Side-chain replacements in an antibody Fv against Immunity protein 50

The starting design is an antibody Fv modelled against Immunity protein 50 of an actinomycete polymorphic toxin system. Its heavy-chain loops cover strands and loops near the target's two ends, while the light chain meets an adjoining acidic patch.

Target sequence: MTYVPNALLSRLVGDRLVAVTFVLDDYLQLQFDAADMNVDAWPRVTHVDRTWTAVDLGYADSLRHLCGATVTSTSERAGDGLRITFDTGEIHIDPTRDEVHVEVAVLTLRPEPGSRHPGEWMCWRVGEDSFEHLR

Starting design: VH: QITLKESGPTLVKPTQTLTLTCTFSGFSLDEPGLVVSWIRQPPGKALEWLALIYHNGGERNNPSLKSRLTVTKDTSKNQVVLTMTNMDPVDTATYYCARIGPYSQFDYWGQGTLVTVSS VL: DIQMTQSPSSLSTSVGDRVTITCRASQGIRRKLAWYQQKPGKAPKLLIYEASTLQSGVASRFSGSGSGTDFTFTISSLQPEDVATYFCQQVYSYPLTFGQGTKLEIK

The predicted pose of the binder on its target:
Amino acid sequence: MTYVPNALLSRLVGDRLVAVTFVLDDYLQLQFDAADMNVDAWPRVTHVDRTWTAVDLGYADSLRHLCGATVTSTSERAGDGLRITFDTGEIHIDPTRDEVHVEVAVLTLRPEPGSRHPGEWMCWRVGEDSFEHLR
Amino acid sequence: QITLKESGPTLVKPTQTLTLTCTFSGFSLDEPGLVVSWIRQPPGKALEWLALIYHNGGERNNPSLKSRLTVTKDTSKNQVVLTMTNMDPVDTATYYCARIGPYSQFDYWGQGTLVTVSS
Amino acid sequence: DIQMTQSPSSLSTSVGDRVTITCRASQGIRRKLAWYQQKPGKAPKLLIYEASTLQSGVASRFSGSGSGTDFTFTISSLQPEDVATYFCQQVYSYPLTFGQGTKLEIK
């Protein structure tokens, strides 16, 4: 089957963000009810009217405050990156060329007994899909 | 069951163009995040990454081999084709195709095919 | 280009012994490192990815650790079937590069 943008990222809709882990010298991990996402560059975080970037004081708090929030929508689009929208905020993954080298993000969907999703994954890399412009 | 197999000539003369085909099953290269790569190993020496092709058809080549390499795909046949121009005896090696998984690990490899370059 | 240097280049030890192989990257590669086993006449087999995650179906006596530039591969108790050459590979930056390998033999 040919990949359709947002087909896998949209599987997060209805999940809660359960944990955020800063993995030293590696990635940011976002843990959801039935999925994990490793992000190789710092995303932007938005709550209500305010956006935090990694250089802003309170950036880690902005991510922590999304814990417990439910994903309401997602988008994936070339030139705009990946967006995960919660009932209370948004995580926006749109790195520059200098921020990534091979991998941009990896999504792993955990299988559950009786699920129609038997365990799937997606890797976004420079030079393909919504990030082909970062070649 | 995921499998890959290399096919093509085993003997090539210097200056000729090598064409190798990787035929795989158990996955589709149109599936996101999957990548097929070519690697070679001269007898008794280290592995050398040659090239890869993304599911969107874009390729990336080892710059040490410059424009000698071309990788194309035929998703309907589950095939990836490596073309390497101007072969030289130093290019004698076992050539592998392998799948790249979500953490960029080479998780499945073909058996490899020995290509000898001699006059 | 990122060079991967393995140590030792060869190793001879006894069944049941602990084996340690190191891999050094010429610059930081985070944890974007894989380990492979290659037996004579065979293709490489993936053992470990992301520096320390064991591939499915691989025996638990194999392990890996490290981040940045220094990585270690360990076999906790050497078995006869572990005689092979072991390679590390960085997947952090293009071109993807391999270590030169470590040949493991039994005394």

Binder residues carry the prefix H: (heavy) or L: (light), and unprefixed residues belong to the target. Numbering is sequential along each chain. CDR-H1 lies against Tyr3, Trp121 and Met122, CDR-H2 follows the loop from Val126 to Asp129, and CDR-H3 reaches Glu103, Val106 and Thr108.

All structures and changes in binding described here are computed, not measured. Each round is compared with the baseline, the best design up to that point.

1. H:His55Arg + H:Glu59Thr alters CDR-H2, where the histidine rests on Tyr3 and hydrogen-bonds to Asp129, and the glutamate's backbone bonds to Arg135. Against the baseline, predicted binding is better, and both replacements are carried forward. H:Arg55 stays on Tyr3 and forms a salt bridge with Asp129, while H:Thr59 makes no lasting contact. CDR-H1 also gains packing on Thr2 and Leu8. A positive charge beside the acidic loop is a plausible cause, although neither replacement is tested alone.

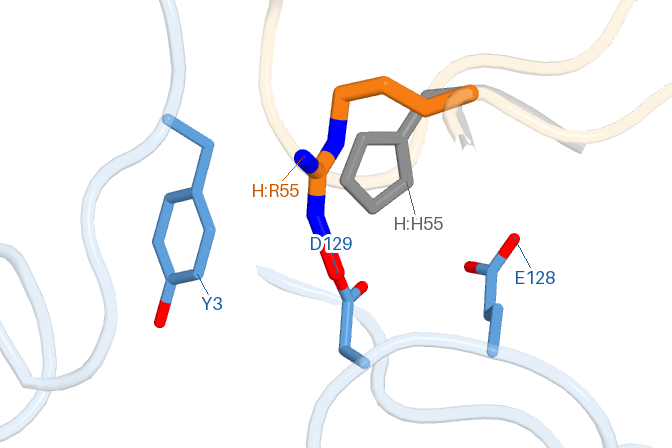
H:His55Arg beside Tyr3, Glu128 and Asp129, with the old side chain gray, the new one orange and target residues blue. Each close-up shows one of several predicted models, with close polar atoms joined by dashes; some don't hold up in repeat predictions, and the text doesn't count them.

2. Consider H:Tyr54Phe, which removes the hydroxyl from a CDR-H2 residue that bonds to the Val126 backbone and lies against Glu128. It tends to leave predicted binding alone, and the baseline stands. The ring still covers Glu128, H:Arg60 now bonds to the Val126 backbone, and H:Arg55 gains a salt bridge and a backbone hydrogen bond with Glu128. These neighbours may compensate for the missing hydroxyl.

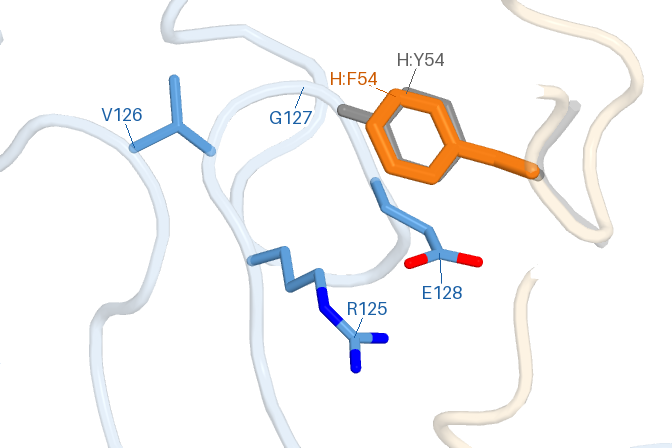
H:Tyr54Phe beside the target segment from Arg125 to Glu128.

3. H:Arg55Ser + L:Arg30Lys replaces the arginine on Tyr3 and Asp129, along with a CDR-L1 arginine that lies over Asp25 and Asp26 and bonds to the backbones of Asp26 and Asp40. Predicted binding is severely impaired, and the pair is discarded. Serine only grazes Asp129, while lysine keeps the packing but loses the Asp26 bond. H:Asn56 also releases the Gly127 backbone. The lost salt bridge probably matters, but either replacement could contribute.

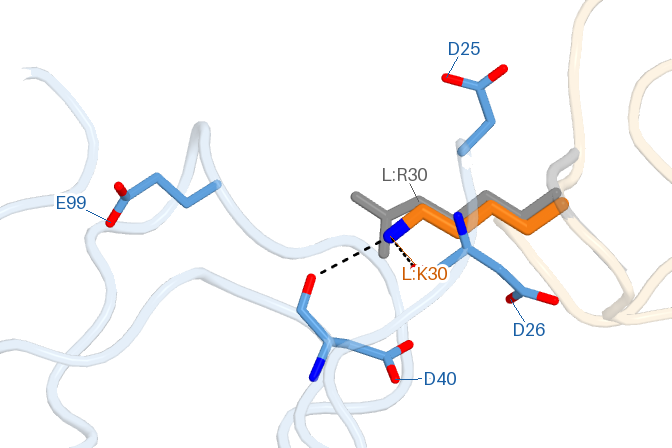
L:Arg30Lys with Asp25, Asp26, Asp40 and Glu99.

4. H:Glu31Phe + L:Arg30Tyr replaces a CDR-H1 glutamate that brushes Met1 and the same light-chain arginine on the acidic patch. Of the two designs, the better predicted binder is the baseline, which stays. Phenylalanine packs against Met1 and Trp121. Tyrosine covers Asp25 and Asp26 without the backbone bonds, and neighbouring L:Arg31 loses its Asp26 salt bridge. The added packing apparently fails to repay the lost polar contacts.

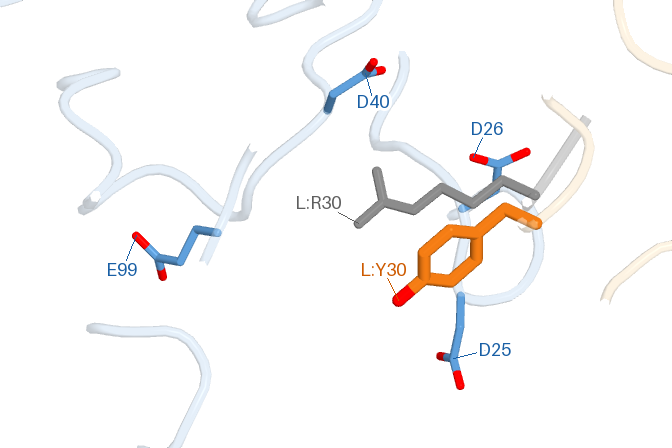
L:Arg30Tyr with Asp25, Asp26, Asp40 and Glu99.

5. H:Pro32Phe + H:Tyr103Val changes a CDR-H1 proline touching Tyr3, Leu8 and Met122, and a CDR-H3 tyrosine that contacts Val106 and bonds to Thr108. The pair is predicted to leave complex formation about the same and is not retained. Phenylalanine extends to Met1, Thr2 and Ala7, whereas valine scarcely reaches Glu103 and Val106. A gain may cancel a loss, or neither change may matter much.

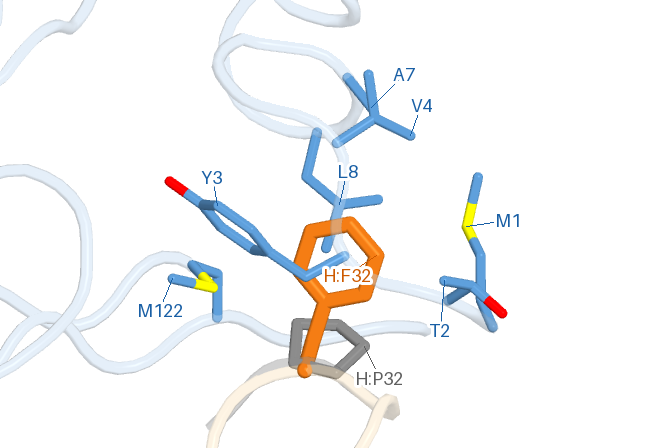
H:Pro32Phe with the target's N-terminal residues, including Tyr3 and Leu8, and Met122.

6. H:Gly33Ser adds a side chain where the CDR-H1 backbone bonds to Arg125. Compared with the baseline, modelled binding is equivalent, so glycine stays. Serine keeps that bond, packs against Met122 and Cys123, and bonds to the Cys123 backbone, while H:Ser104 loses its backbone bond to Glu103. The site seems to accommodate a small side chain without net benefit.

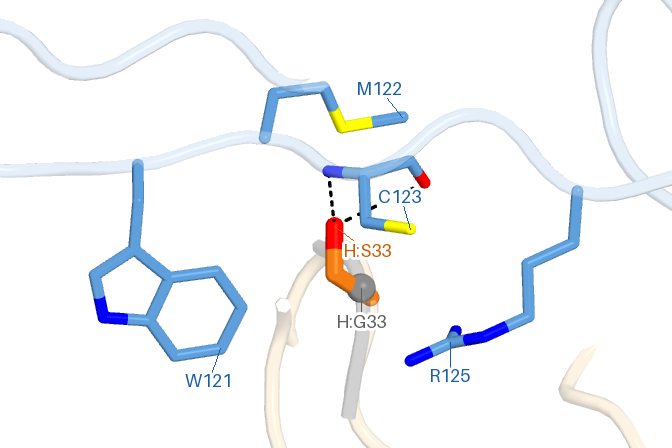
H:Gly33Ser with Trp121, Met122, Cys123 and Arg125.

7. H:Tyr103Phe + L:Arg31Tyr alters the tyrosine on Val106 and Thr108 and a CDR-L1 arginine salt-bridged to Asp26. Predicted binding is preserved, and the baseline is unchanged. Phenylalanine keeps the Val106 contact without the Thr108 bond, and L:Tyr31 instead rests on Tyr27 and bonds to Asn38. Neither the hydroxyl nor this salt bridge appears essential, though the new contacts may mask their loss.

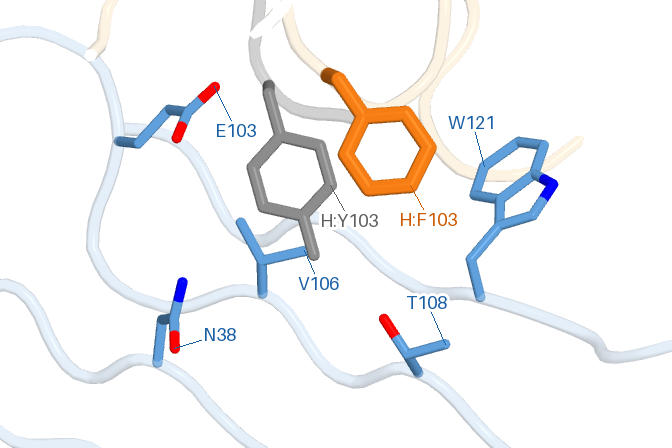
H:Tyr103Phe with Asn38, Glu103, Val106, Thr108 and Trp121.

8. H:Pro102Met replaces a CDR-H3 proline resting on Trp121. Between baseline and variant, the better predicted binder is the variant, which becomes the baseline. Methionine keeps Trp121 and also reaches Val106 and Thr108. Nearby, H:Ser104 gains a bond to Arg125 and loses its backbone bond to Glu103. The longer, flexible nonpolar side chain probably covers this strand surface more fully than the compact proline ring.

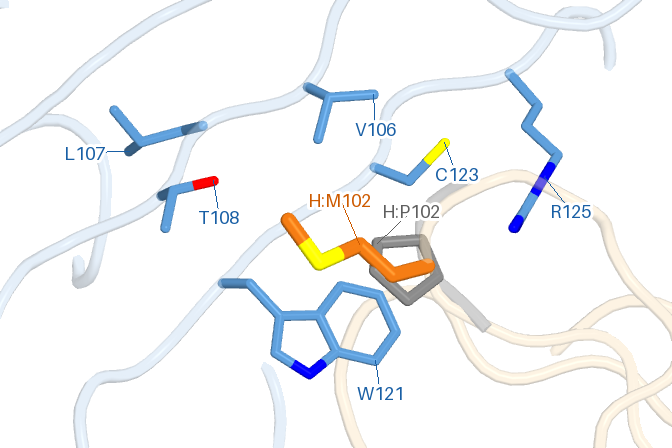
H:Pro102Met with Val106, Thr108, Trp121 and nearby target residues.

9. H:Ser104Lys replaces the CDR-H3 serine that sits against Glu103 and hydrogen-bonds to it and to Arg125. The change is predicted to disfavor complex formation strongly and is dropped. The lysine cannot be placed reliably, so its contacts are unknown. A long, positive side chain may fit poorly here or be repelled by Arg125, despite the nearby glutamate.

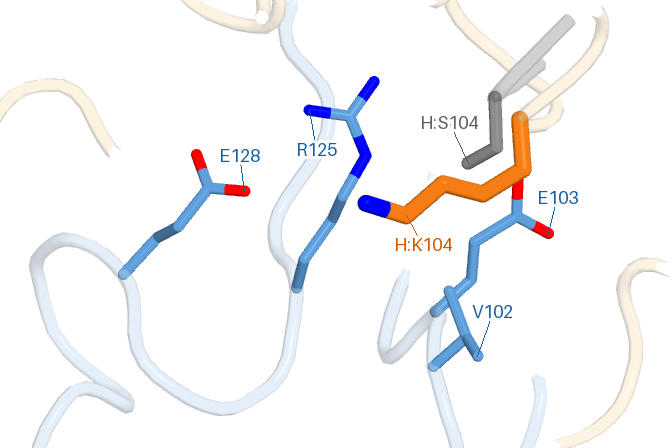
H:Ser104Lys with Val102, Glu103, Arg125 and Glu128.

10. H:Asn56Arg + L:Lys32Arg changes a CDR-H2 asparagine bonded to Glu132 and a CDR-L1 lysine salt-bridged to Asp40 and Glu103. Relative to the baseline, computed binding is worse, and neither is kept. H:Arg56 forms a salt bridge with Glu132, L:Arg32 adds Asp26 to the lysine's partners, and L:Arg30 gains a bridge to Asp40. These apparently favorable contacts do not explain the decline.

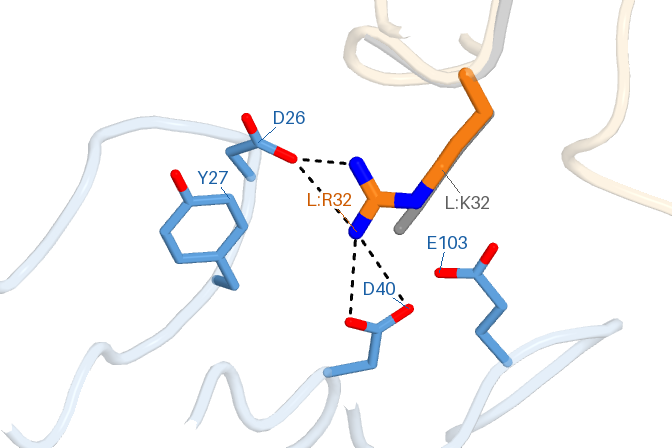
L:Lys32Arg with Asp26, Tyr27, Asp40 and Glu103.

11. Consider H:Pro32Gly + H:Val35Ile in CDR-H1, where proline lies on Tyr3 and Leu8 and valine only skims Arg125 and Glu128. The pair tends to improve predicted binding, and both enter the baseline. Glycine makes only glancing contacts, while isoleucine packs against Arg125 and H:Ser104 regains its backbone bond to Glu103. Isoleucine's extra carbon may fill a gap, and glycine may let the loop settle, but their effects cannot be separated.

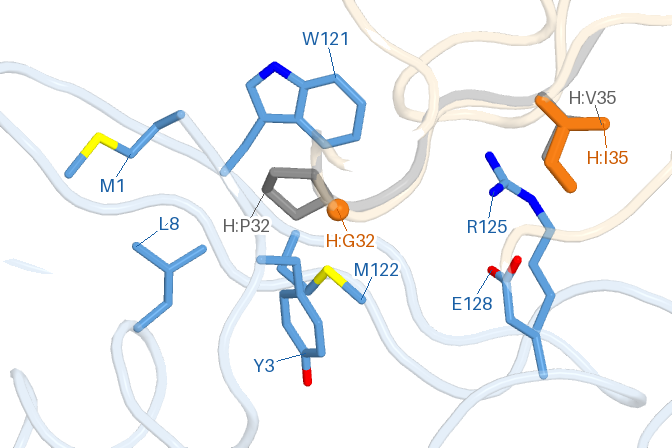
H:Pro32Gly + H:Val35Ile with Tyr3, Leu8, Arg125, Glu128 and nearby target residues.

12. H:Gly32Asp + H:Arg55Glu replaces the glycine loosely adjoining Met1, Tyr3, Trp121 and Met122, and the arginine engaging Tyr3, Glu128 and Asp129. Modelled binding is greatly impaired, and the baseline holds. Aspartate only brushes Trp121, and glutamate puts a negative charge beside Asp129. The backbone bond between H:Asp30 and Tyr3 disappears, as does the H:Met102 contact with Thr108. Charge repulsion is a likely cause, possibly compounded by disturbance of CDR-H1.

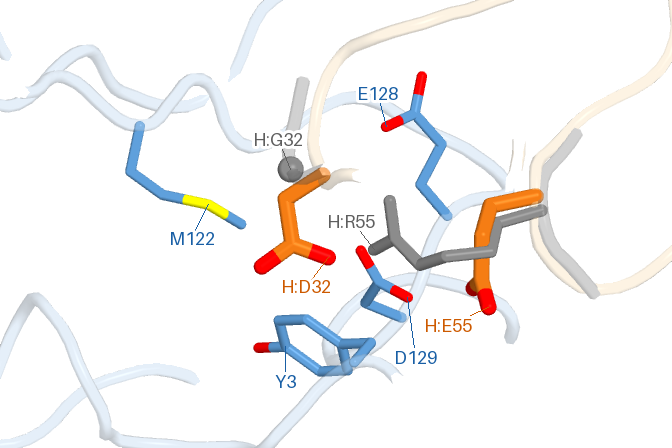
H:Gly32Asp + H:Arg55Glu with Tyr3, Met122, Glu128 and Asp129.

13. H:Tyr54Ile + L:Tyr94Trp changes the tyrosine spanning Val126 to Glu128 and a CDR-L3 tyrosine on Val102. Of the two designs, the baseline is expected to bind better and is retained. Isoleucine keeps only the Glu128 contact, and H:Asn56 loses its bonds to Gly127 and Glu132, although H:Arg60 picks up the Val126 backbone. Tryptophan stays on Val102 and bonds to the His101 backbone. Since phenylalanine is tolerated at H:54, losing the ring may be the cost, though tryptophan could share responsibility.

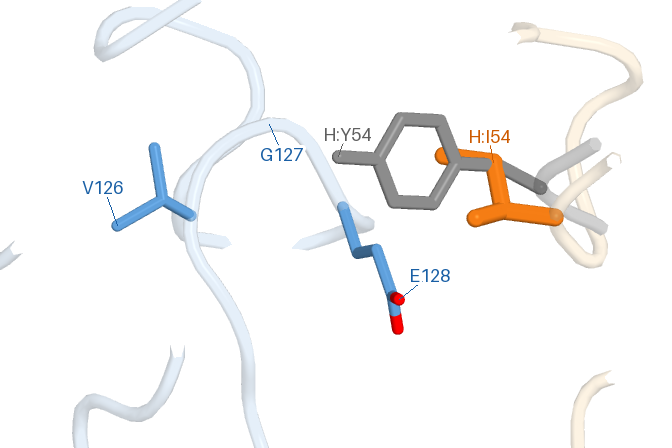
H:Tyr54Ile with Val126, Gly127 and Glu128.

14. H:Arg55Glu + L:Tyr92His replaces the arginine paired with Asp129 and a CDR-L3 tyrosine that packs against and bonds to His101. The pair is predicted to disfavor complex formation heavily and is set aside. Glutamate contacts Tyr3 and bonds to its backbone but again sits near Asp129. Histidine stays against His101 and makes a backbone bond with Val102, while H:Ser104 loses some contact with Glu103. The similar result in round 12, with a different partner, points to the charge reversal.

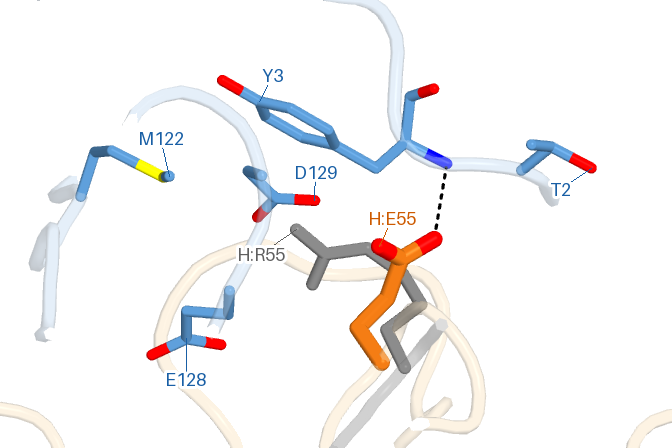
H:Arg55Glu with Thr2, Tyr3, Met122, Glu128 and Asp129.

The best design overall is that of round 11, carrying H:Pro32Gly + H:Val35Ile + H:His55Arg + H:Glu59Thr + H:Pro102Met. It is predicted to bind far better than the starting design, and its interface is modelled with confidence.

Final design: VH: QITLKESGPTLVKPTQTLTLTCTFSGFSLDEGGLIVSWIRQPPGKALEWLALIYRNGGTRNNPSLKSRLTVTKDTSKNQVVLTMTNMDPVDTATYYCARIGMYSQFDYWGQGTLVTVSS VL: DIQMTQSPSSLSTSVGDRVTITCRASQGIRRKLAWYQQKPGKAPKLLIYEASTLQSGVASRFSGSGSGTDFTFTISSLQPEDVATYFCQQVYSYPLTFGQGTKLEIK

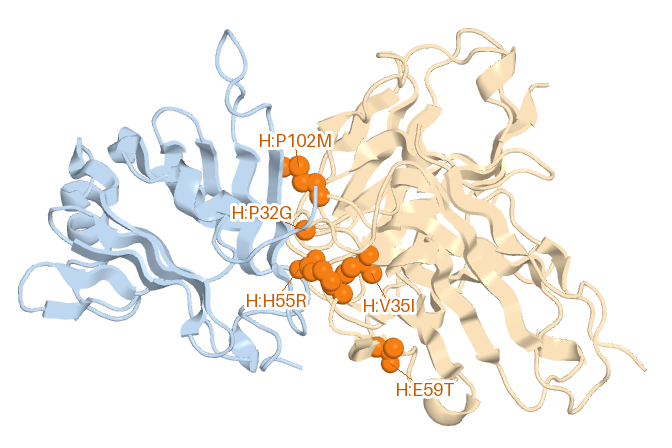
The final complex, with the target pale blue, the binder pale orange and side chains that differ from the start as orange spheres.

Against this target, the predictions favor positive charge facing the acidic residues and nonpolar packing across the strands. H:55 is best served by arginine beside Asp129, and H:102 by methionine spanning Val106, Thr108 and Trp121, the only gain traced to a single replacement. Isoleucine at H:35, against Arg125, is favored together with glycine at H:32. The predictions also support a small polar serine at H:104 and, less certainly, an aromatic ring at H:54 and arginine at L:30 for its bonds to the target backbone. H:33, H:103 and L:31 appear more tolerant.

The predictions argue against glutamate or serine at H:55, lysine at H:104, and arginines introduced together at H:56 and L:32. Positive charge therefore seems to help only where it fits, and extra salt bridges or packing do not by themselves improve predicted binding.